# Refining a minibinder against a response regulator receiver domain

The target is a response regulator receiver domain-containing protein from Pseudomonadota.

Target sequence: MTTYLIASNEMMCRILARRMEGLDIPTPVRWHSPEWLLDDDHAAARVITIDNPDEAEPVPYGPVDIVLVDCSGVEGDPRVLLDRVHARLAPRRWLVLSDALDSTLMVHAARLGASGCLAVPAPVEQVCAAAALVWAGGQCFPRKALSLLRAHHPRTTEPAPPLPPLRTQPFHPDGSTAIG

Starting binder sequence: MSKLIAVAVNEDFIFFQEEPDEGISKEEFLKAAKFFSKVFGGKPPSPEEFEEIEEFREFLREIRSEAS

Co-folded model of the target and the binder:
């Protein structure tokens, strides 16, 4: 069994992996950059970034046991990275981290079966505790996730309305249109 | 709806566990929940917060069943 840590920041990932090796979660803890999943067309010529000097590891066939994925610093839409985690690793349990954790990202992560989301930067102990909870079958979300129900699930006195014209797509509080 | 076993809130987070699946024992879950509570803190939700959490749990089930 293995815990996969997908993130761009090598120094933080080395600290996290060390701390996580002392927890009741699958070991070893292996760190890979997001390019490990995003550069799928070059998988046969595995690219090792300078930030990960460990031996090249091919992307395993899923399902894997647990993934922590940090979307911070990824160019473009972070939902693409989550799609790749879901499609390639098919984790039984996973936690999504982001320095720009908004409603769109949280809904997307939850839809894909993620057990939780955590805003970063966060104390290493918080990331470790969330990982242990998620592995044990628990779920954890930022308090602001409670408002996702009102914005995403149209529950007013009207039927679920169609999406508004493209110009008014932005997320609105309290019964507004869906994000995305 | 699955049985809610544990729920707690604090200023920044909610966490909850429904009845454990076959892959995890209640003992393993309680150990992890205790560690989480030690690090994050938390208290039982108010009646209003509990209702909102229940709506959120229902929302999660709906979107996940559509995706699976």
């Amino acid at each position: 069994m293995t815990t996969y840590l997908i993130a761009s920041n090598e120094m933080m990932c080395r600290i996290l992996a060390r701390r996580m090796e002392g927890l009741d979660i699958p070991t070893p803890v292996r760190w890979h950059s997001p390019e490990w999943l995003l550069d799928d067309d070059h998988a046969a010529a595995r690219v090792i970034t300078i930030d990960n000097p460990d031996e090249a590891e091919p992307v395993p066939y899923g399902p894997v046991d647990i993934v922590l994925v940090d979307c911070s610093g990824v160019e473009g839409d972070p939902r693409v990275l989550l799609d790749r985690v879901h499609a390639r690793l098919a984790p039984r349990r996973w936690l999504v981290l982001s320095d720009a954790l908004d409603s769109t990202l949280m809904v997307h992560a939850a839809r894909l079966g993620a057990s939780g989301c955590l805003a970063v930067p966060a104390p290493v102990e918080q990331v470790c505790a969330a990982a242990a909870l998620v592995w044990a079958g628990g779920q954890c979300f930022p308090r602001k996730a409670l408002s996702l129900l009102r914005a995403h699930h149209p529950r007013t006195t009207e039927p679920a309305p169609p999406l508004p014209p493209l110009r008014t797509q932005p997320f609105h509080p309290d019964g507004s249109t869906a994000i995305g | 709806m699955s049985k809610l076993i544990a729920v707690a809130v604090n200023e920044d987070f909610i966490f909850f566990q429904e009845e454990p699946d076959e892959g995890i024992s209640k003992e393993e879950f309680l150990k992890a929940a205790k560690f989480f509570s030690k690090v994050f803190g938390g208290k039982p939700p108010s009646p209003e917060e509990f209702e909102e959490i229940e709506e959120f749990r229902e929302f999660l089930r709906e979107i996940r069943s559509e995706a699976s």

All structures here are models, and all binding outcomes are predicted from them rather than measured.

## 1. E55K and I63M

Following E55K and I63M, the complex shows essentially unchanged predicted binding, so the starting binder remains the template, the best design so far. In the binder's second helix, Lys55 still packs on target Leu149 but gives up glutamate's salt bridge to Arg155. Met63 keeps target Arg111 and trades Ala110 for His153. These changes may be minor, or they may cancel.

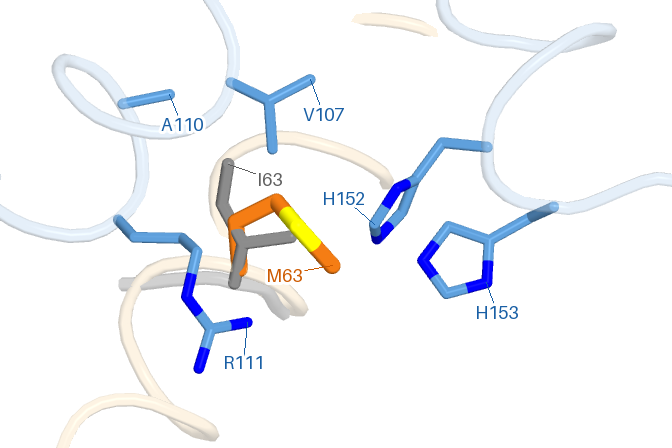
I63M near target Ala110, Arg111 and His153, with the old binder overlaid on the new pose (old side chain gray, new one orange, target residues blue). These views use one predicted model apiece and draw its polar contacts as dashes; the discussion ignores those that don't recur across predictions.

## 2. N10S and I63L

Against the template, N10S with I63L is predicted to win on binding. Binder loop residue 10 keeps its hydrogen bond to target Arg143, which uses the binder's backbone. Leu63 stays on target Arg111 and moves from Ala110 to Val107. Leucine suits helices and may fit this nonpolar surface better, although its contribution is not isolated. Both mutations carry forward.

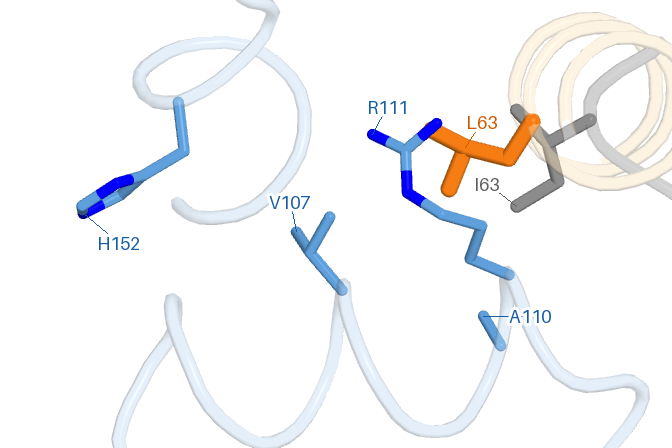
I63L beside target Val107, Ala110 and Arg111.

## 3. I14A and E51T

For I14A with E51T, the binding prediction is weaker than the template's. Ile14, in the binder's second strand, packs on target Phe141, Arg143 and Leu146. Alanine preserves the backbone hydrogen bond to Phe141 but packs only on Leu146. Binder position 51 has no steady contact in either form, so lost hydrophobic packing is the likelier cause.

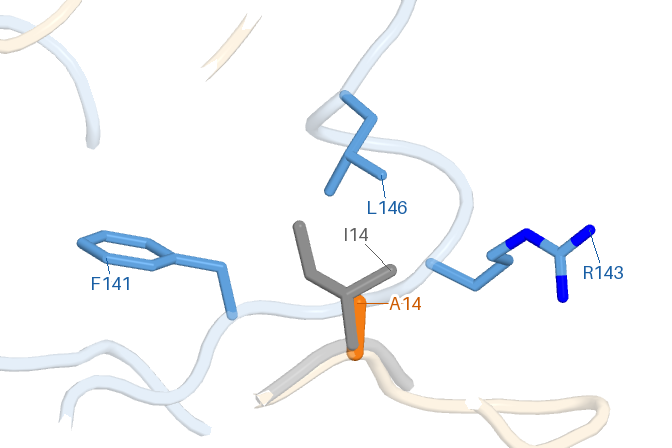
I14A among target Phe141, Arg143 and Leu146.

## 4. A32L and L60Y

For A32L with L60Y, the model expects binding to fall sharply. Ala32, in the binder's first helix, sits against target Ala132, whereas leucine only grazes it. Tyr60 keeps leucine's contact with target Phe141, adds Ala110 and Gln139, and hydrogen-bonds to the Ala114 backbone.

However, the pose shifts: binder Phe15 and Phe40 lose packing contacts, and binder Arg64 loses its bond to target Ala110. One or both larger side chains probably crowd the interface.

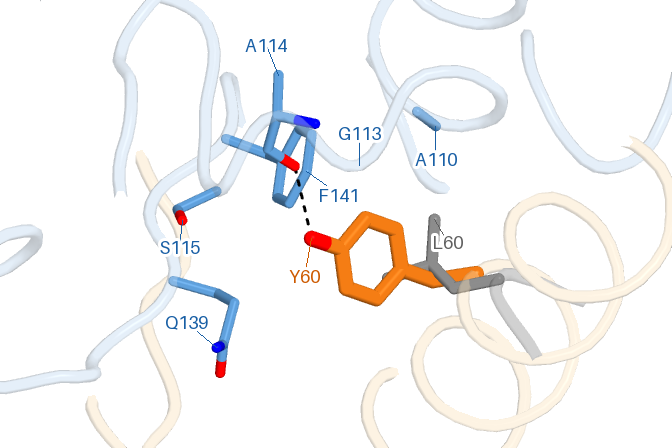
L60Y near target Ala110, Ala114, Gln139 and Phe141.

## 5. F35L and A67L

With F35L and A67L in place, predicted binding is weaker than for the template. Phe35, in the binder's first helix, spans target Leu23, Cys128, Ala129 and Ala132; leucine reaches only Ala129. Near the binder's C-terminus, Leu67 adds target Leu112 to the existing Arg111 contact, and the pose shifts. The broad ring at position 35 seems hard to replace.

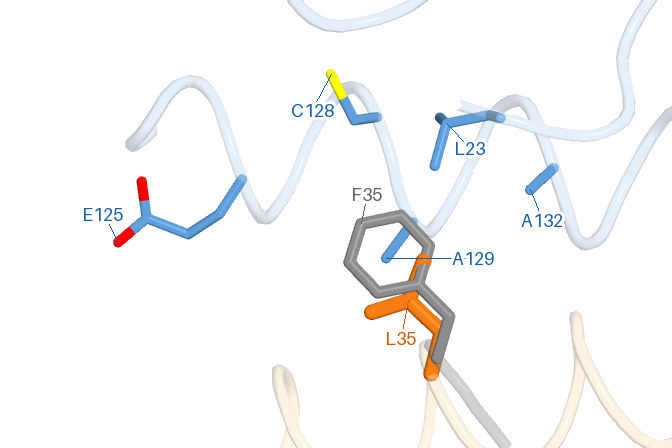
F35L facing target Leu23, Cys128, Ala129 and Ala132.

## 6. V39R and A67D

The modeled grip of the V39R/A67D variant loosens. In the binder's first helix, Arg39 forms a salt bridge with target Glu125 but retains only Ala129 of valine's packing partners, Glu125, Gln126 and Ala129. Binder Asp67 loses alanine's contact with target Arg111 despite their opposite charges. Exposed charges are well solvated by water, so the new bridge may not repay the lost packing.

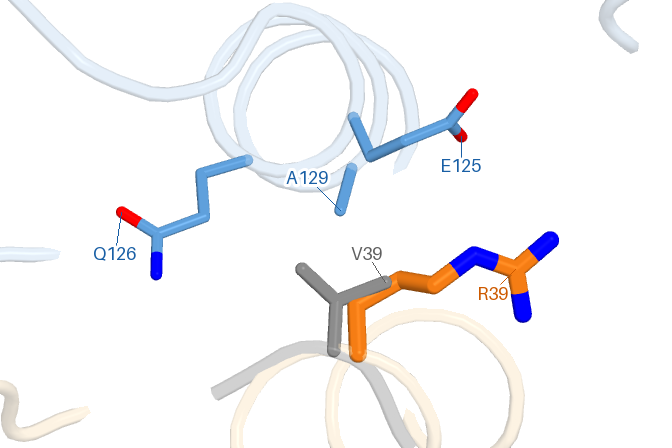
V39R beside target Glu125, Gln126 and Ala129.

## 7. F13Y and F16P

Following F13Y and F16P, the complex shows impaired predicted binding. Both lie in the binder's second strand. Tyr13 keeps target Leu118 and Pro142, adds Phe141, and hydrogen-bonds to the Ala119 backbone. Pro16 still bonds to target Gln139 and packs on it and Phe141, but proline lacks the backbone NH used in regular strand pairing. Neighboring binder Gln17 loses contacts with target Gly137 and Gly138, suggesting a disturbed strand.

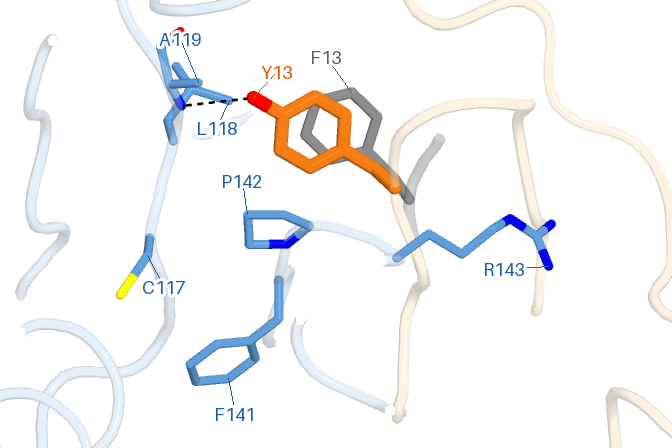
F13Y near target Leu118, Ala119, Phe141 and Pro142.

## 8. E11D and F56Y

Against the template, E11D with F56Y is expected to lose on binding. Binder loop residue 11 only brushes target Arg143 either way. Phe56, in the binder's second helix, rests on target Phe141, Ala145, Leu146 and Leu149, and tyrosine loses Ala145. Its hydroxyl finds no hydrogen-bond partner on the target and plausibly suits this nonpolar patch poorly.

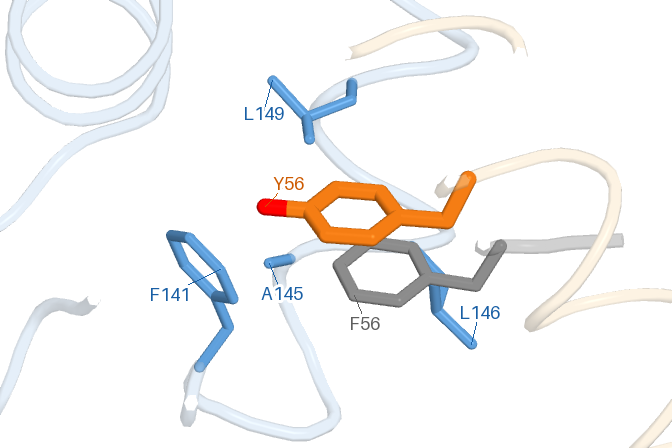
F56Y against target Phe141, Ala145, Leu146 and Leu149.

## 9. E55R and E58D

For E55R with E58D, the binding prediction matches the template's, and the template stays. Binder Glu55, which here bridges to target Arg150, becomes an arginine packing on Leu149. Binder position 58 has no steady contact before or after. As in variant 1, charge reversal at 55 is tolerated, suggesting that its salt bridge is dispensable.

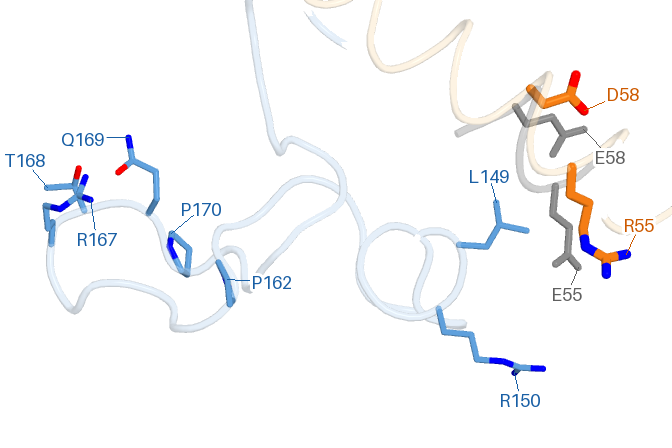
E55R and E58D, with target residues including Leu149 and Arg150.

## 10. F13V and E62R

For F13V with E62R, the model expects binding to rise. Binder Val13 only skims target Leu118 and Pro142, where phenylalanine packed, and binder Arg62 loses glutamate's hydrogen bond to target His153. Elsewhere, binder Glu52 and Glu55 gain salt bridges to target Arg150 and Arg155, respectively.

The mutated residues' own contacts do not explain the gain, though valine's preference for strands may help. This variant becomes the template.

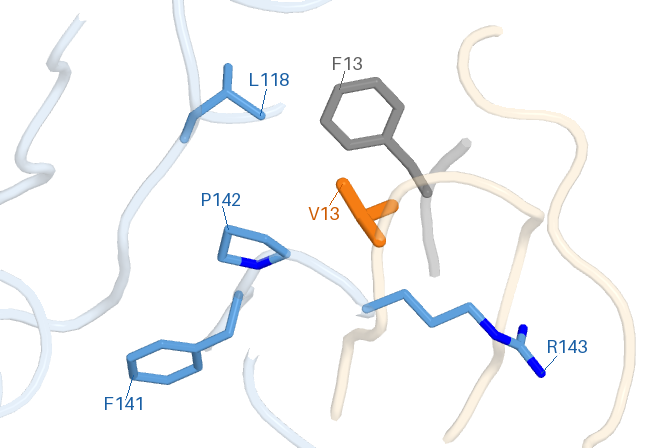
F13V near target Leu118, Phe141, Pro142 and Arg143.

## 11. F35V and F56W

With F35V and F56W in place, predicted binding is weaker than for the template. Binder Val35 makes no steady contact, abandoning target Leu23, Cys128 and Ala129. Binder Trp56 keeps target Phe141, Ala145 and Leu149 but loses Leu146. Together with variants 5 and 8, this suggests that phenylalanine fits both sites, though neither is tested alone.

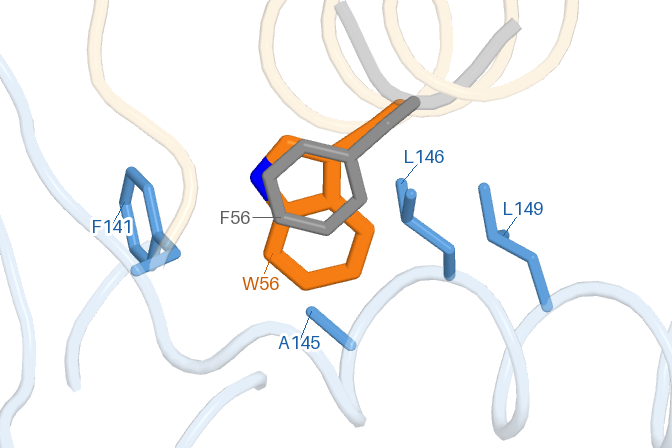
F56W among target Phe141, Ala145, Leu146 and Leu149.

## 12. E18N and F29Y

The modeled grip of the E18N/F29Y variant slackens. In the binder's first helix, Tyr29 packs on target Leu133 and Gly138, which phenylalanine only brushed. In its second strand, Asn18 loses glutamate's faint contact with target Gln139, and adjacent Gln17 loses its bond to the target Gly138 backbone. Disruption there may outweigh the added packing.

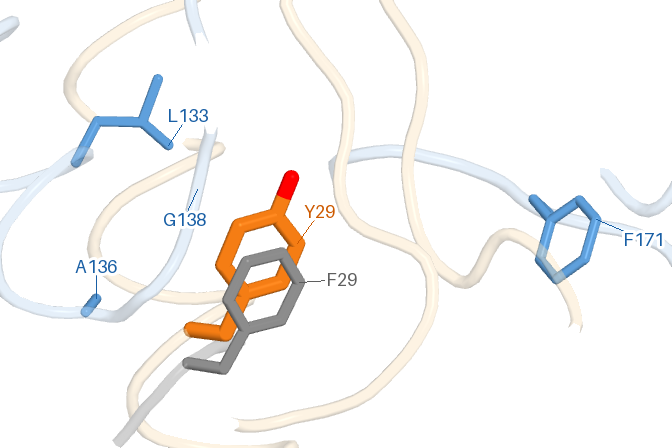
F29Y near target Leu133, Ala136 and Gly138.

## 13. F29Y and F36A

Following F29Y and F36A, predicted binding is about unchanged, and the template is retained. Binder Tyr29 again packs on target Leu133 and Gly138. Binder Phe36 covers target Ala129, Ala130, Leu133 and Cys140, while alanine merely grazes Ala129. Tyr29 and a new contact between binder Val13 and target Cys140 may compensate, so the tie does not prove Phe36 unimportant.

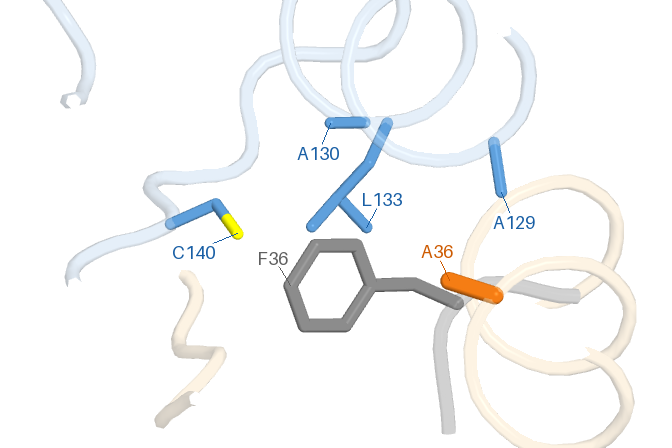
F36A facing target Ala129, Ala130, Leu133 and Cys140.

## 14. E22Y and R64I

Against the template, E22Y with R64I is predicted to lose on binding. Binder loop residue 22 exchanges a salt bridge with target Arg93 for packing on it. Arg64, in the binder's second helix, hydrogen-bonds to target Gln139 and the backbones of Ala110 and Ala114. Isoleucine's side chain cannot donate hydrogen bonds and makes only glancing contact. Either polar loss could account for the decline.

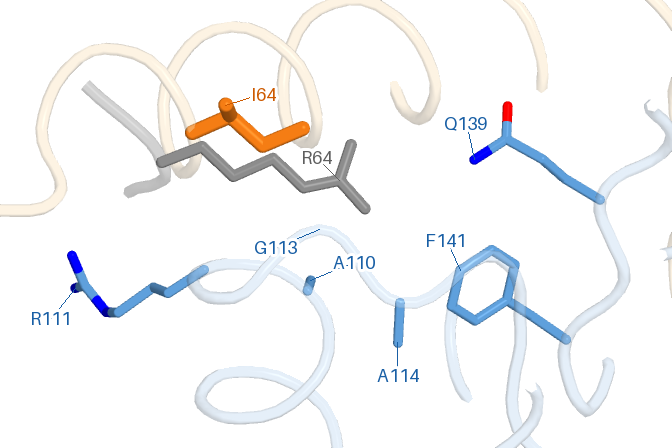
R64I near target Ala110, Ala114 and Gln139.

## 15. E49Q and F50I

For E49Q with F50I, the prediction is weakened binding. In the binder's second helix, neutral Gln49 loses glutamate's salt bridge to target Arg143, and Ile50 loses phenylalanine's slight contact with target Thr168. The bridges from binder Glu52 and Glu55 also disappear, so weaker charge pairing along this helix is a plausible cause.

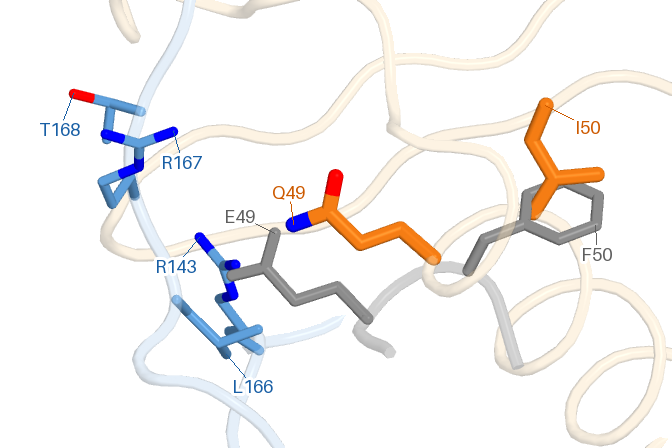
E49Q and F50I near target Arg143 and Thr168.

## 16. Q17R and F29Y

For Q17R with F29Y, the model expects binding to fall. Binder Arg17 packs on target Gly137 and Gly138 but loses glutamine's hydrogen bonds to their backbones. Binder Tyr29 packs on target Leu133, Ala136 and Gly138. Because F29Y also appears in a variant that ties, the lost hydrogen bonds are the stronger suspect.

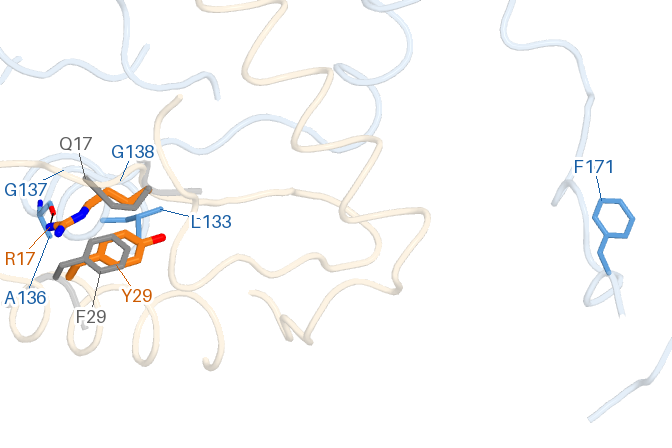
Q17R and F29Y beside target Leu133, Ala136, Gly137 and Gly138.

## What this target wants from a binder

The best design is variant 10, carrying N10S, F13V, E62R and I63L. Its modeled interface is confident, and it is predicted to bind far better than the starting binder.

Final binder sequence: MSKLIAVAVSEDVIFFQEEPDEGISKEEFLKAAKFFSKVFGGKPPSPEEFEEIEEFREFLRRLRSEAS

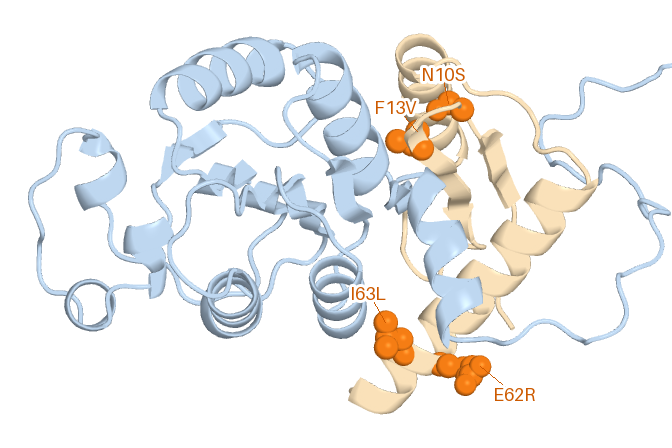
The whole final complex, with the target pale blue, the binder pale orange and side chains that differ from the start as orange spheres.

The predictions favor an intact binder strand in which Asp12, Ile14 and Phe16 pair through their backbones with target Arg143, Phe141 and Gln139. Position 14 appears to need hydrophobic bulk, while the smaller valine serves at 13.

On the binder's helices, they favor phenylalanine at 35, against target Leu23, Cys128 and Ala129, and at 56, against target Phe141, Ala145, Leu146 and Leu149. Small or medium nonpolar side chains suit the other packing sites: Ala32, Val39, Leu60 and Leu63.

The favored polar contacts are binder Gln17 and Arg64 bonding to target backbone, and binder Glu49 and possibly Glu22 pairing with target Arg143 and Arg93. The charge at binder position 55 seems to matter little.

The predictions argue against proline in the pairing strand, trading packing for exposed charges, and especially enlarging binder positions 32 and 60 together. Since every variant carries two mutations, these preferences for individual positions remain inferences.